A tyrosine on one of the target's helices lies at the centre of this binding site, among leucines and an alanine and close to a short, arginine-bearing loop. The target is an OmpA-like domain-containing protein from Betaproteobacteria, possibly just one domain of it, and the binder is a nanobody of 113 residues. All structures and binding effects described here, however reasonable they look, are computed and have not been measured.

Target sequence: MALAIQFEPNSSRVRPVSGPVLGTLVAAMQSPELKTSRFIIEGHADGRGAADRNLRLSQERADEVRLYLVALGVHPSRLRAVGKGASEPVRPGDPAAAENRRVRVVTVE

Starting nanobody: DVQLQASGGGSVQAGGSLRLSCVASQNTSDMGIVGWYRQVPGSQRERVALIFYDNPNYAGSVEGRFTISRDNAKNSIYLQMNNLKPEDSAVYYCRAVLRGDYWGQGTQVTVSS

The predicted pose of the binder on its target:
């Protein structure tokens, strides 16, 4: 299951309103259906700013979410954090859109 | 790096109270997760309580008896433990998550019947 966590500009801090999404992810990752699965935690930036800065920021977002999932009980070997910079916008025609600043969680077989 | 100093453990009779304190070397308001865990010999550390930003979360065995709090002005994390039971005896560790996973040295809590 892939869910998105959104971020403020220039920030890798998970917002408090994301608590329920993280709880839902942990419950899903520990369910009988997914308990043996691994996940990629993908960080994303919007299209503003330099490419190398966006790559670092997106990696920081992914790392921050991974740490929260681990602290909430998911085994660290099940989670890999990857920054995508601004290379995969949700809205390609609007690279500055707020919804591009996100972390998404992808199940890996 | 974050350094954490835990204190407040000790011996108490069942039904008693203790308050654990953990002082952080950095501002606790920047820490997305702060918490308390415990361990008895031969077992894994288990979550007792944590705060995810403003949202506390408790293990079922301690809900209603323990209260986690944070005082950002003092860079401190607290665990108020009421109505203690012998099964609460353990080494209690404070934890902080800020770009890394940091643990205090632990403080022993012993509850006698």
């Amino acid at each position: 299951m892939a869910l998105a966590i959104q971020f403020e500009p220039n920030s890798s801090r998970v917002r408090p309103v994301s608590g329920p999404v993280l709880g839902t992810l942990v419950a899903a990752m520990q369910s009988p259906e997914l308990k043996t699965s691994r996940f990629i935690i993908e960080g994303h930036a919007d299209g503003r700013g330099a490419a190398d800065r966006n790559l670092r920021l997106s990696q920081e977002r992914a790392d921050e979410v991974r740490l929260y999932l681990v602290a909430l009980g998911v085994h660290p070997s099940r989670l890999r954090a990857v920054g995508k910079g601004a290379s995969e916008p949700v809205r390609p025609g609007d690279p500055a859109a707020a919804e591009n600043r996100r972390v998404r969680v992808v199940t890996v077989e | 790096d974050v350094q954490l100093q835990a204190s407040g453990g000790g011996s108490v009779q069942a039904g008693g109270s203790l308050r654990l304190s953990c002082v952080a070397s950095q501002n606790t308001s920047d820490m997305g997760i702060v918490g308390w865990y415990r361990q008895v010999p031969g077992s894994q550390r288990e979550r007792v309580a944590l705060i995810f930003y403003d949202n506390p979360n408790y293990a079922g065995s301690v809900e209603g008896r323990f209260t986690i709090s944070r005082d950002n002005a003092k860079n401190s994390i607290y665990l108020q433990m009421n109505n203690l039971k012998p099964e609460d005896s353990a080494v209690y560790y404070c934890r902080a998550v800020l770009r890394g996973d940091y643990w205090g040295q632990g403080t022993q809590v012993t509850v006698s019947s």

Residues are numbered sequentially along each chain, without an antibody numbering scheme. The central tyrosine is the target's Y68. At the start, the binder's I33, F52, Y53 and V97 surround it, drawing on all three binding loops, CDR1, CDR2 and CDR3. Each candidate is compared with the reference, the best design up to that point, beginning with the starting nanobody.

## Binder N57Q

N57, in CDR2, has no lasting contact with the target, and N57Q lengthens its side chain by one carbon. The candidate is predicted to bind better and becomes the reference. Q57 just reaches the target's L72, while the binder's D101 comes to rest against L67. The extra reach may help, although so light a touch is only a partial explanation.

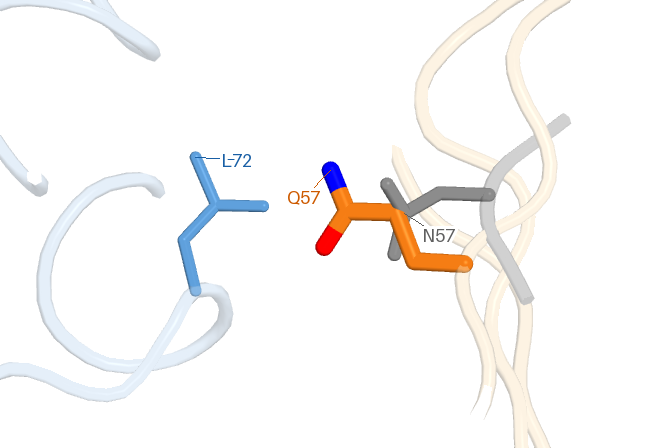
N57Q near the target's L72, with the old side chain gray, the new one orange and target residues blue, as in all close-ups. Each close-up shows one of several predicted models, with close polar atoms joined by dashes; the description keeps to bonds found in a majority of the models.

## Binder Q57T

Q57T puts a short, branched threonine where glutamine brushes the target's L72. This is a poorer predicted binder, and Q57 stays. The candidate has no reliable pose, so its contacts cannot be read. Threonine, like asparagine, may be too short to reach the leucine.

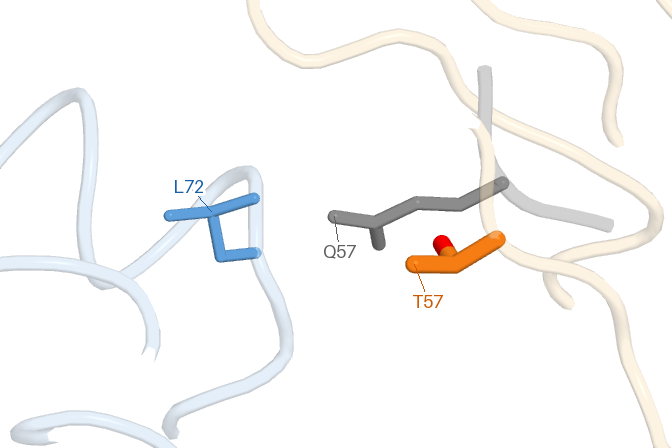
Q57T shown with the target's L72.

## Binder I33T

I33, in CDR1, lies against the target's Y68, A71 and L72. I33T keeps the branching but makes the side chain smaller and polar. The change is predicted to be highly damaging and is discarded. No binding arrangement emerges with confidence. Threonine probably covers less of this nonpolar patch and brings a hydroxyl that is costly to bury.

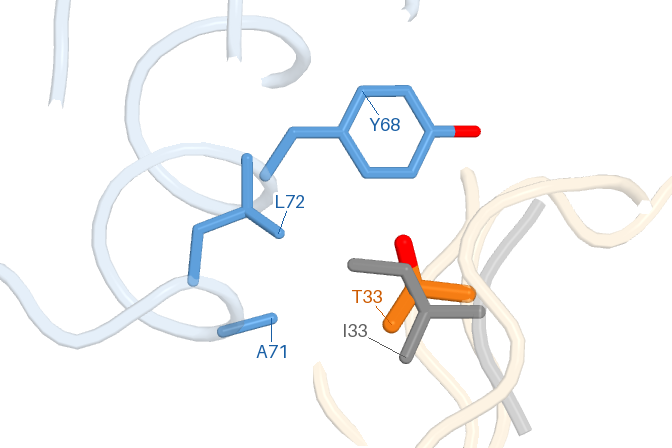
I33T and the target's Y68, A71 and L72.

## Binder F52E

The ring of F52, in CDR2, contacts the target's G19, L22, Y68 and L72, bridging two helices. F52E replaces it with an acid. The candidate is expected to be a weaker binder, so the reference stands. Its placement is uncertain, but a carboxylate would plausibly give up water here without finding a compensating charge, while the ring's broad surface is lost.

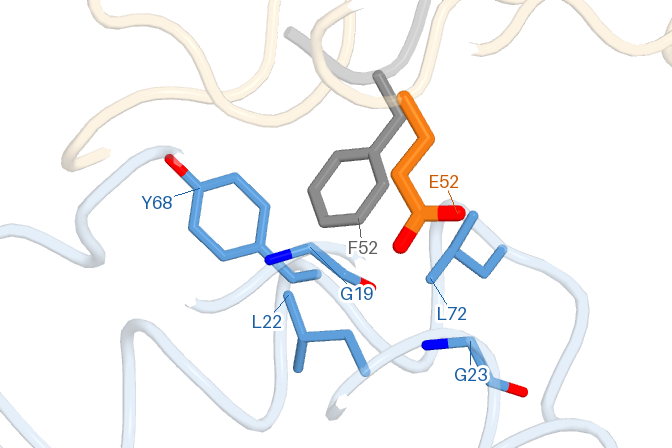
F52E among the target's G19, L22, G23, Y68 and L72.

## Binder G100L

G100, in CDR3, grazes the target's E64 and L67, and G100L gives it a hydrophobic side chain. This is predicted to impair binding and is not kept. L100 only skims L67, while the binder's V97 loses contact with Y68 and D101 with L67. The loop may depend on the backbone freedom or small size of glycine.

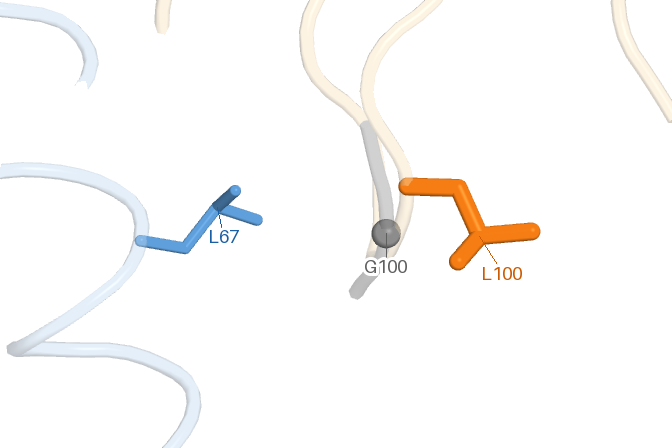
G100L beside the target's L67.

## Binder G32R

G32, in CDR1, forms a hydrogen bond from its backbone to the target's Y68. G32R adds a long, positively charged side chain. The candidate is predicted to bind worse, and glycine remains. The model cannot settle on a pose. Arginine may crowd a spot where the backbone has to approach the tyrosine closely.

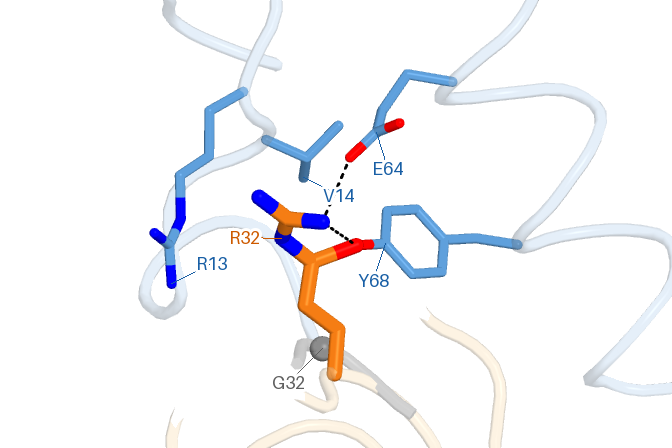
G32R with the target's R13, V14, E64 and Y68.

## Binder R95K

R95, at the base of CDR3, rests against the target's A71. R95K preserves the positive charge, yet the candidate is expected to be a much weaker binder and is dropped. It yields no trustworthy pose. Charge alone appears insufficient: arginine's flat guanidinium group may fit against the helix or support the binder's own loop in a way lysine cannot.

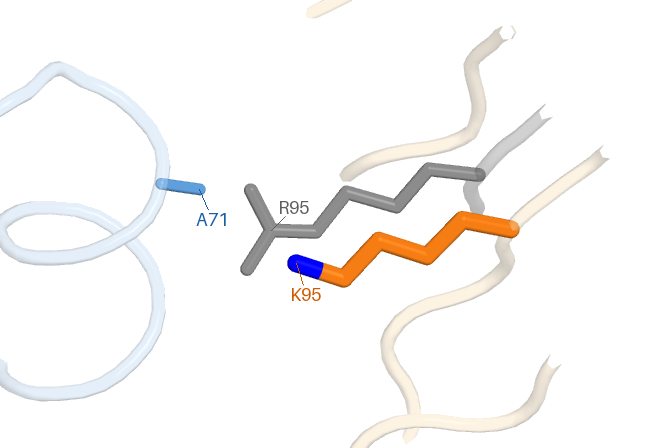
R95K next to the target's A71.

## Binder F52A

F52A trims to a methyl group the CDR2 ring that touches the target's G19, L22, Y68 and L72. The change is predicted to be damaging, and F52 stays. The binding geometry is again unresolved. Since alanine brings no charge, the result suggests that losing the ring's bulk is harmful in itself.

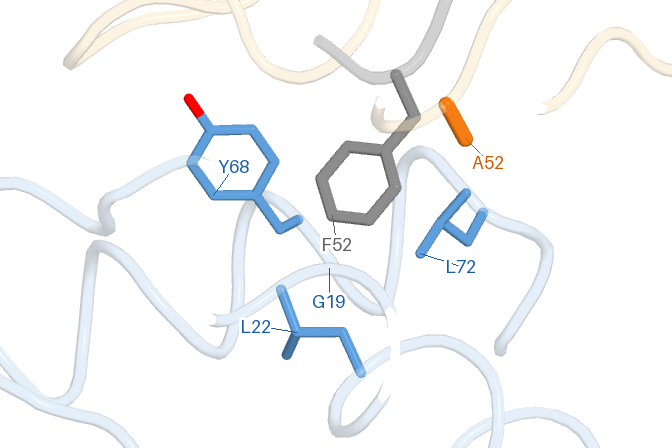
F52A with the target's G19, L22, Y68 and L72.

## Binder L98G

L98, in CDR3, makes no persistent contact with the target, and L98G removes its side chain. The candidate is a far better predicted binder and takes over as the reference. G98 lightly touches the target's E64, L67 and Y68, and the neighbouring V97 gains A71, although D101 eases away from L67. Glycine probably lets the loop settle closer to the helix.

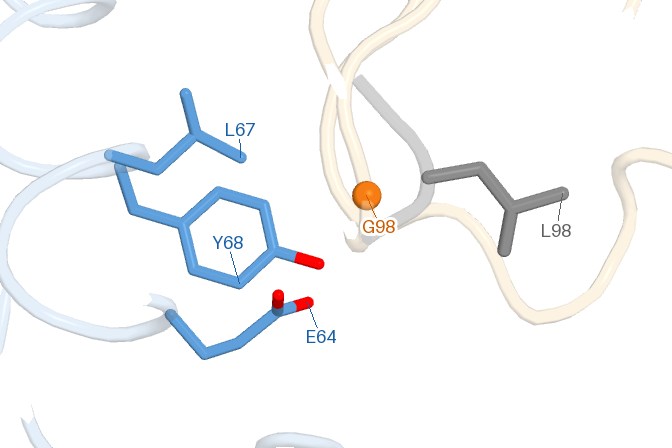
L98G near the target's E64, L67 and Y68.

## Binder D101F

D101, in CDR3, now only brushes the target's L67. D101F exchanges its acid for an aromatic ring. This is predicted to impair binding severely, and the reference is unchanged. F101 lies against L67, V70 and A71, and the binder's framework residue Y37 gains a hydrogen bond to the A71 backbone. These added contacts do not explain the result. Aspartate may have a role in shaping the binder's own loop.

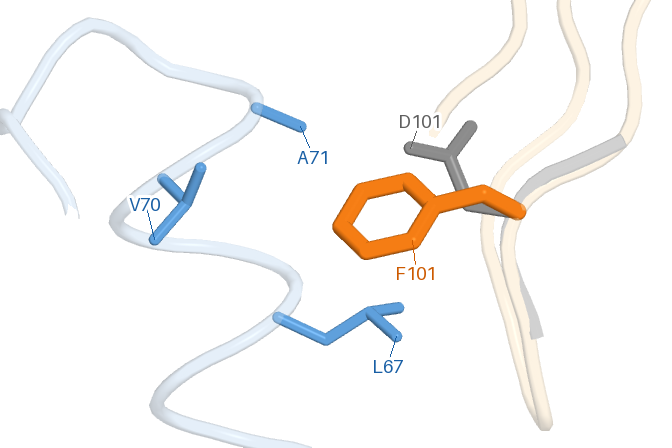
D101F and the target's L67, V70 and A71.

## Binder Y53F

Y53, in CDR2, hydrogen-bonds to the backbone of the target's V14 and leans on R15 and P16. Y53F removes its hydroxyl. The change is predicted to be tolerated, with about the same outcome as the reference, which keeps Y53. F53 lacks the hydrogen bond but contacts V14, P16, G19, L22 and Y68, while the binder's L50 loses L72 and F52 loses L22. The new nonpolar contacts seem to balance the losses.

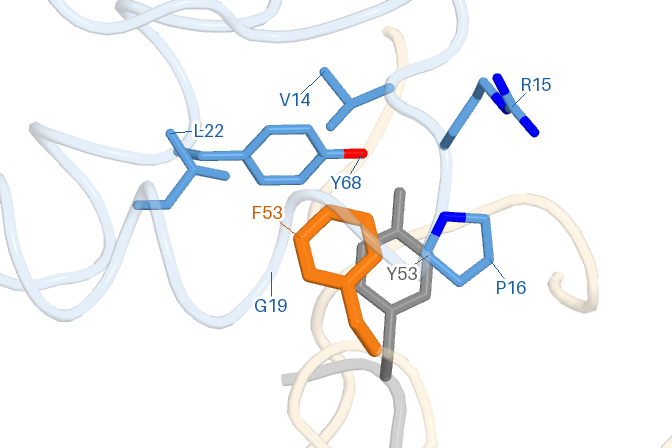
Y53F among the target's V14, R15, P16, G19, L22 and Y68.

## Binder R95P

R95P places proline at the base of CDR3, where arginine meets the target's A71. The candidate is predicted to bind much worse and is set aside. No dependable pose is found. Proline lacks the guanidinium group, as lysine does, and may also distort the strand leading into the loop.

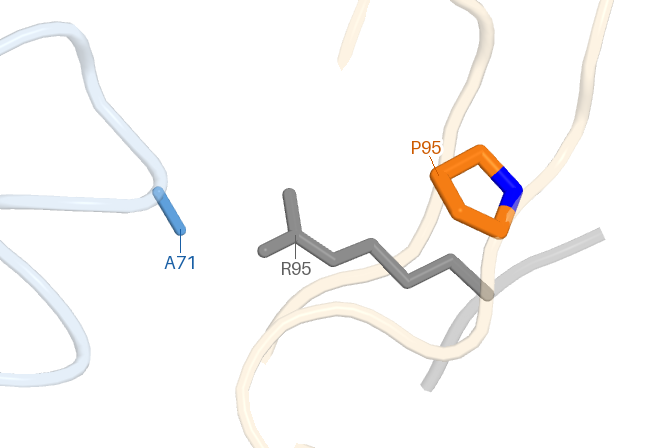
R95P shown with the target's A71.

## Binder G100N

In the present reference, G100 of CDR3 makes only glancing contact with the target's L67. G100N introduces a small amide. A much poorer predicted binder results, so G100 is retained. N100 touches L67 just as lightly, but the backbone of the adjacent R99 loses its hydrogen bond to the target's E64. Even a modest side chain appears to disturb the loop.

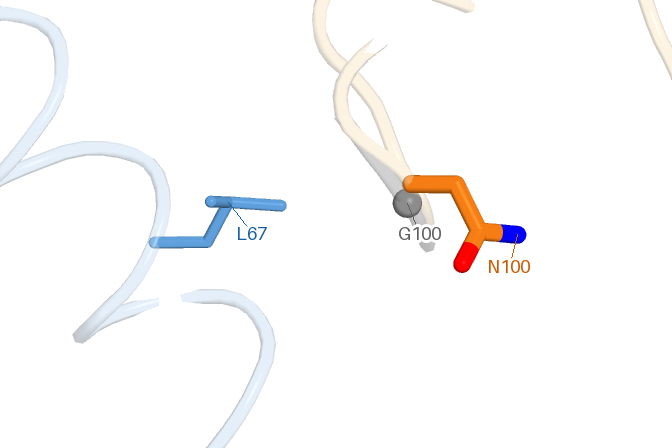
G100N beside the target's L67.

## Binder D101L

D101L offers a leucine in place of the CDR3 aspartate that skims the target's L67. The change is predicted to be very damaging and is not carried forward. L101 does make firmer contact with L67, so the contacts again leave the outcome unexplained. With both hydrophobic replacements faring badly, the loss of aspartate is the likely common cause.

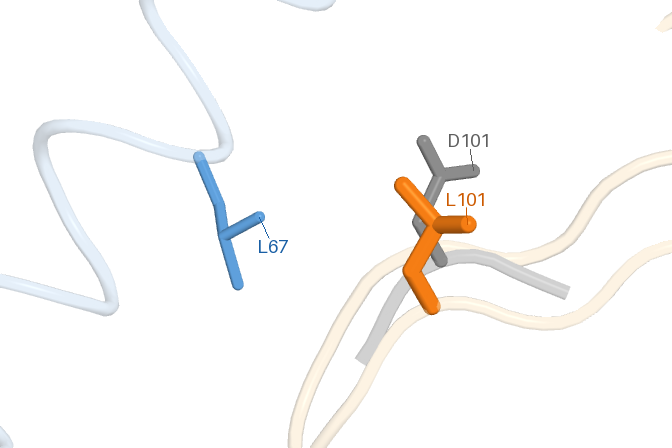
D101L next to the target's L67.

## Binder L50T

L50, in CDR2, sits against the target's L72, and L50T makes it shorter and more polar. The candidate is expected to be a weaker binder, leaving the reference in place. T50 has no sustained contact with the target, which suggests that threonine cannot replace the hydrophobic fit between the two leucines.

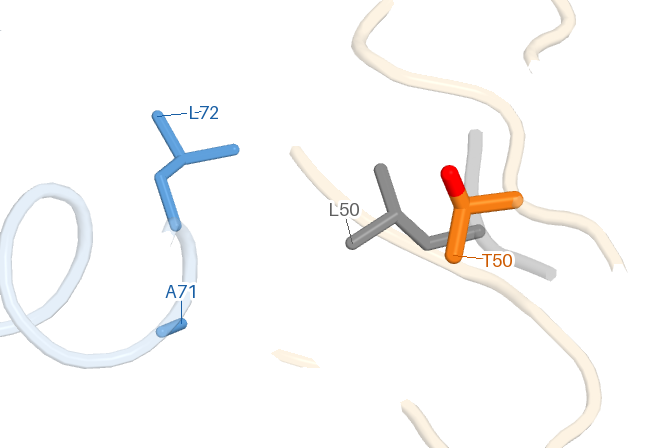
L50T with the target's A71 and L72.

## Binder G100E

G100E puts a negative charge on the CDR3 position that grazes the target's L67. This is predicted to impair binding greatly, and glycine stays. E100 hardly touches L67, and the binder's R99 again loses its backbone bond to E64, although Y53 gains contact with V14 and a hydrogen bond to Y68. Repulsion from E64 is possible, but leucine and asparagine fare poorly too, pointing to a need for glycine itself.

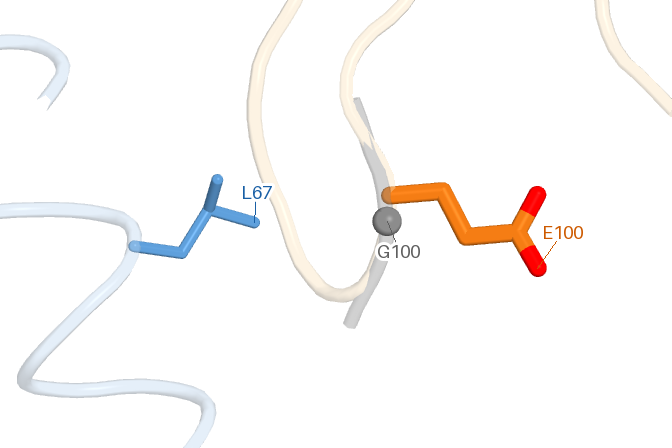
G100E near the target's L67.

## Binder Y53R

Y53R substitutes arginine for the CDR2 tyrosine that bonds to the target's V14 backbone and contacts R15 and P16. The candidate is predicted to bind far worse and is discarded. Its pose is too uncertain to interpret. Given the result with phenylalanine, the ring probably matters more than the hydroxyl, and a positive charge may be unwelcome near the target's R13 and R15.

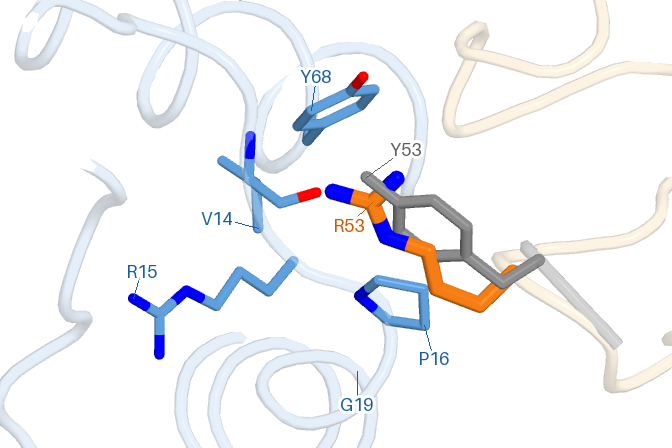
Y53R laid onto the earlier design's pose, with the target's V14, R15, P16, G19 and Y68.

## Binder F52W

In the present reference, F52 of CDR2 touches the target's G19, L22 and L72. F52W enlarges the ring and adds a hydrogen-bond donor. The change is predicted to be advantageous, and the candidate becomes the reference. W52 contacts V14, P16, G19, L22 and Y68 and hydrogen-bonds to the P16 backbone. The binder's Y53 gains R13, while positions 50 and 52 both lose L72. The indole likely fills the space between the helices better while pairing with a backbone carbonyl.

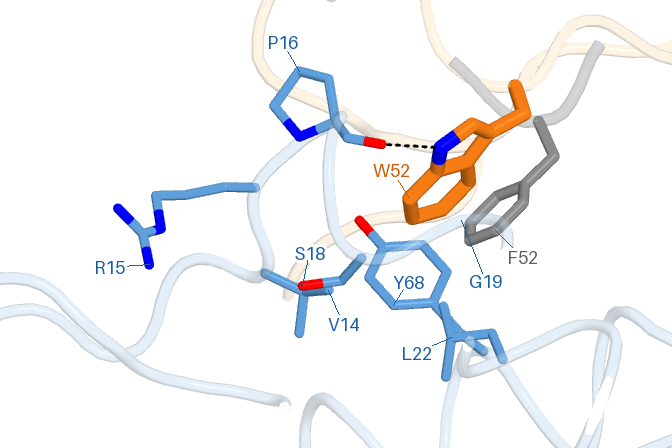
F52W among the target's V14, R15, P16, S18, G19, L22 and Y68.

## Binder V97L

V97, in CDR3, fits against the target's L67, Y68 and A71. V97L adds a carbon and moves the branch outward. The candidate is expected to be a much weaker binder and is not kept. The pose shifts, with L97 contacting L67, V70 and A71. The binder's I33 gains L67 and A71 but loses L72, and Y37 bonds to the A71 backbone. Meanwhile, the hydrogen bonds from G32 to Y68 and from W52 to P16 disappear. Leucine seems too long to fit without displacing the binder.

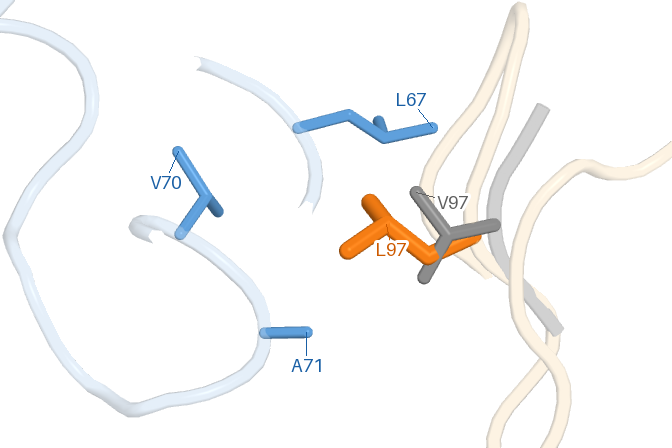
V97L with the old binder laid onto the new pose, showing the target's L67, V70 and A71.

## What this target asks of a binder

The best design carries N57Q, L98G and F52W. It is a far better predicted binder than the starting nanobody, and its interface is modelled with confidence.

Final nanobody: DVQLQASGGGSVQAGGSLRLSCVASQNTSDMGIVGWYRQVPGSQRERVALIWYDNPQYAGSVEGRFTISRDNAKNSIYLQMNNLKPEDSAVYYCRAVGRGDYWGQGTQVTVSS

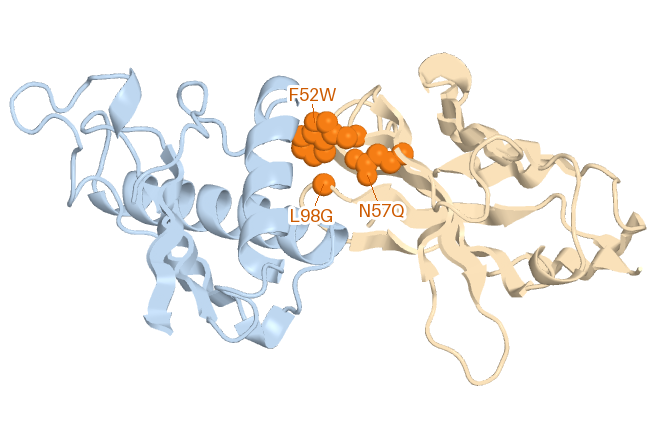
The whole final complex, with the target pale blue, the binder pale orange and side chains that differ from the start as orange spheres.

The predictions favor a close, mostly nonpolar fit around the target's Y68. The binder's I33 covers Y68 and L72, the compact V97 meets L67, Y68 and A71, and R95 rests on A71. Position 52 does best with tryptophan, which adds a hydrogen bond to the P16 backbone, and position 53 suits an aromatic ring, either tyrosine or phenylalanine. Other hydrogen bonds link the binder's G32 backbone to Y68, its R99 backbone to E64, Y53 to the V14 backbone and the framework's R47 to the L72 backbone.

Around this core, the predictions favor glycine at binder positions 32, 98 and 100, probably for close approach and loop shape. They also favor L50, Q57 and D101, although none has a firm target contact in the final model. They disfavor threonine at 33, 50 or 57, small or charged replacements for the aromatic rings, lysine or proline at 95, leucine at 97 and hydrophobic side chains at 101, even where these add contact with the target.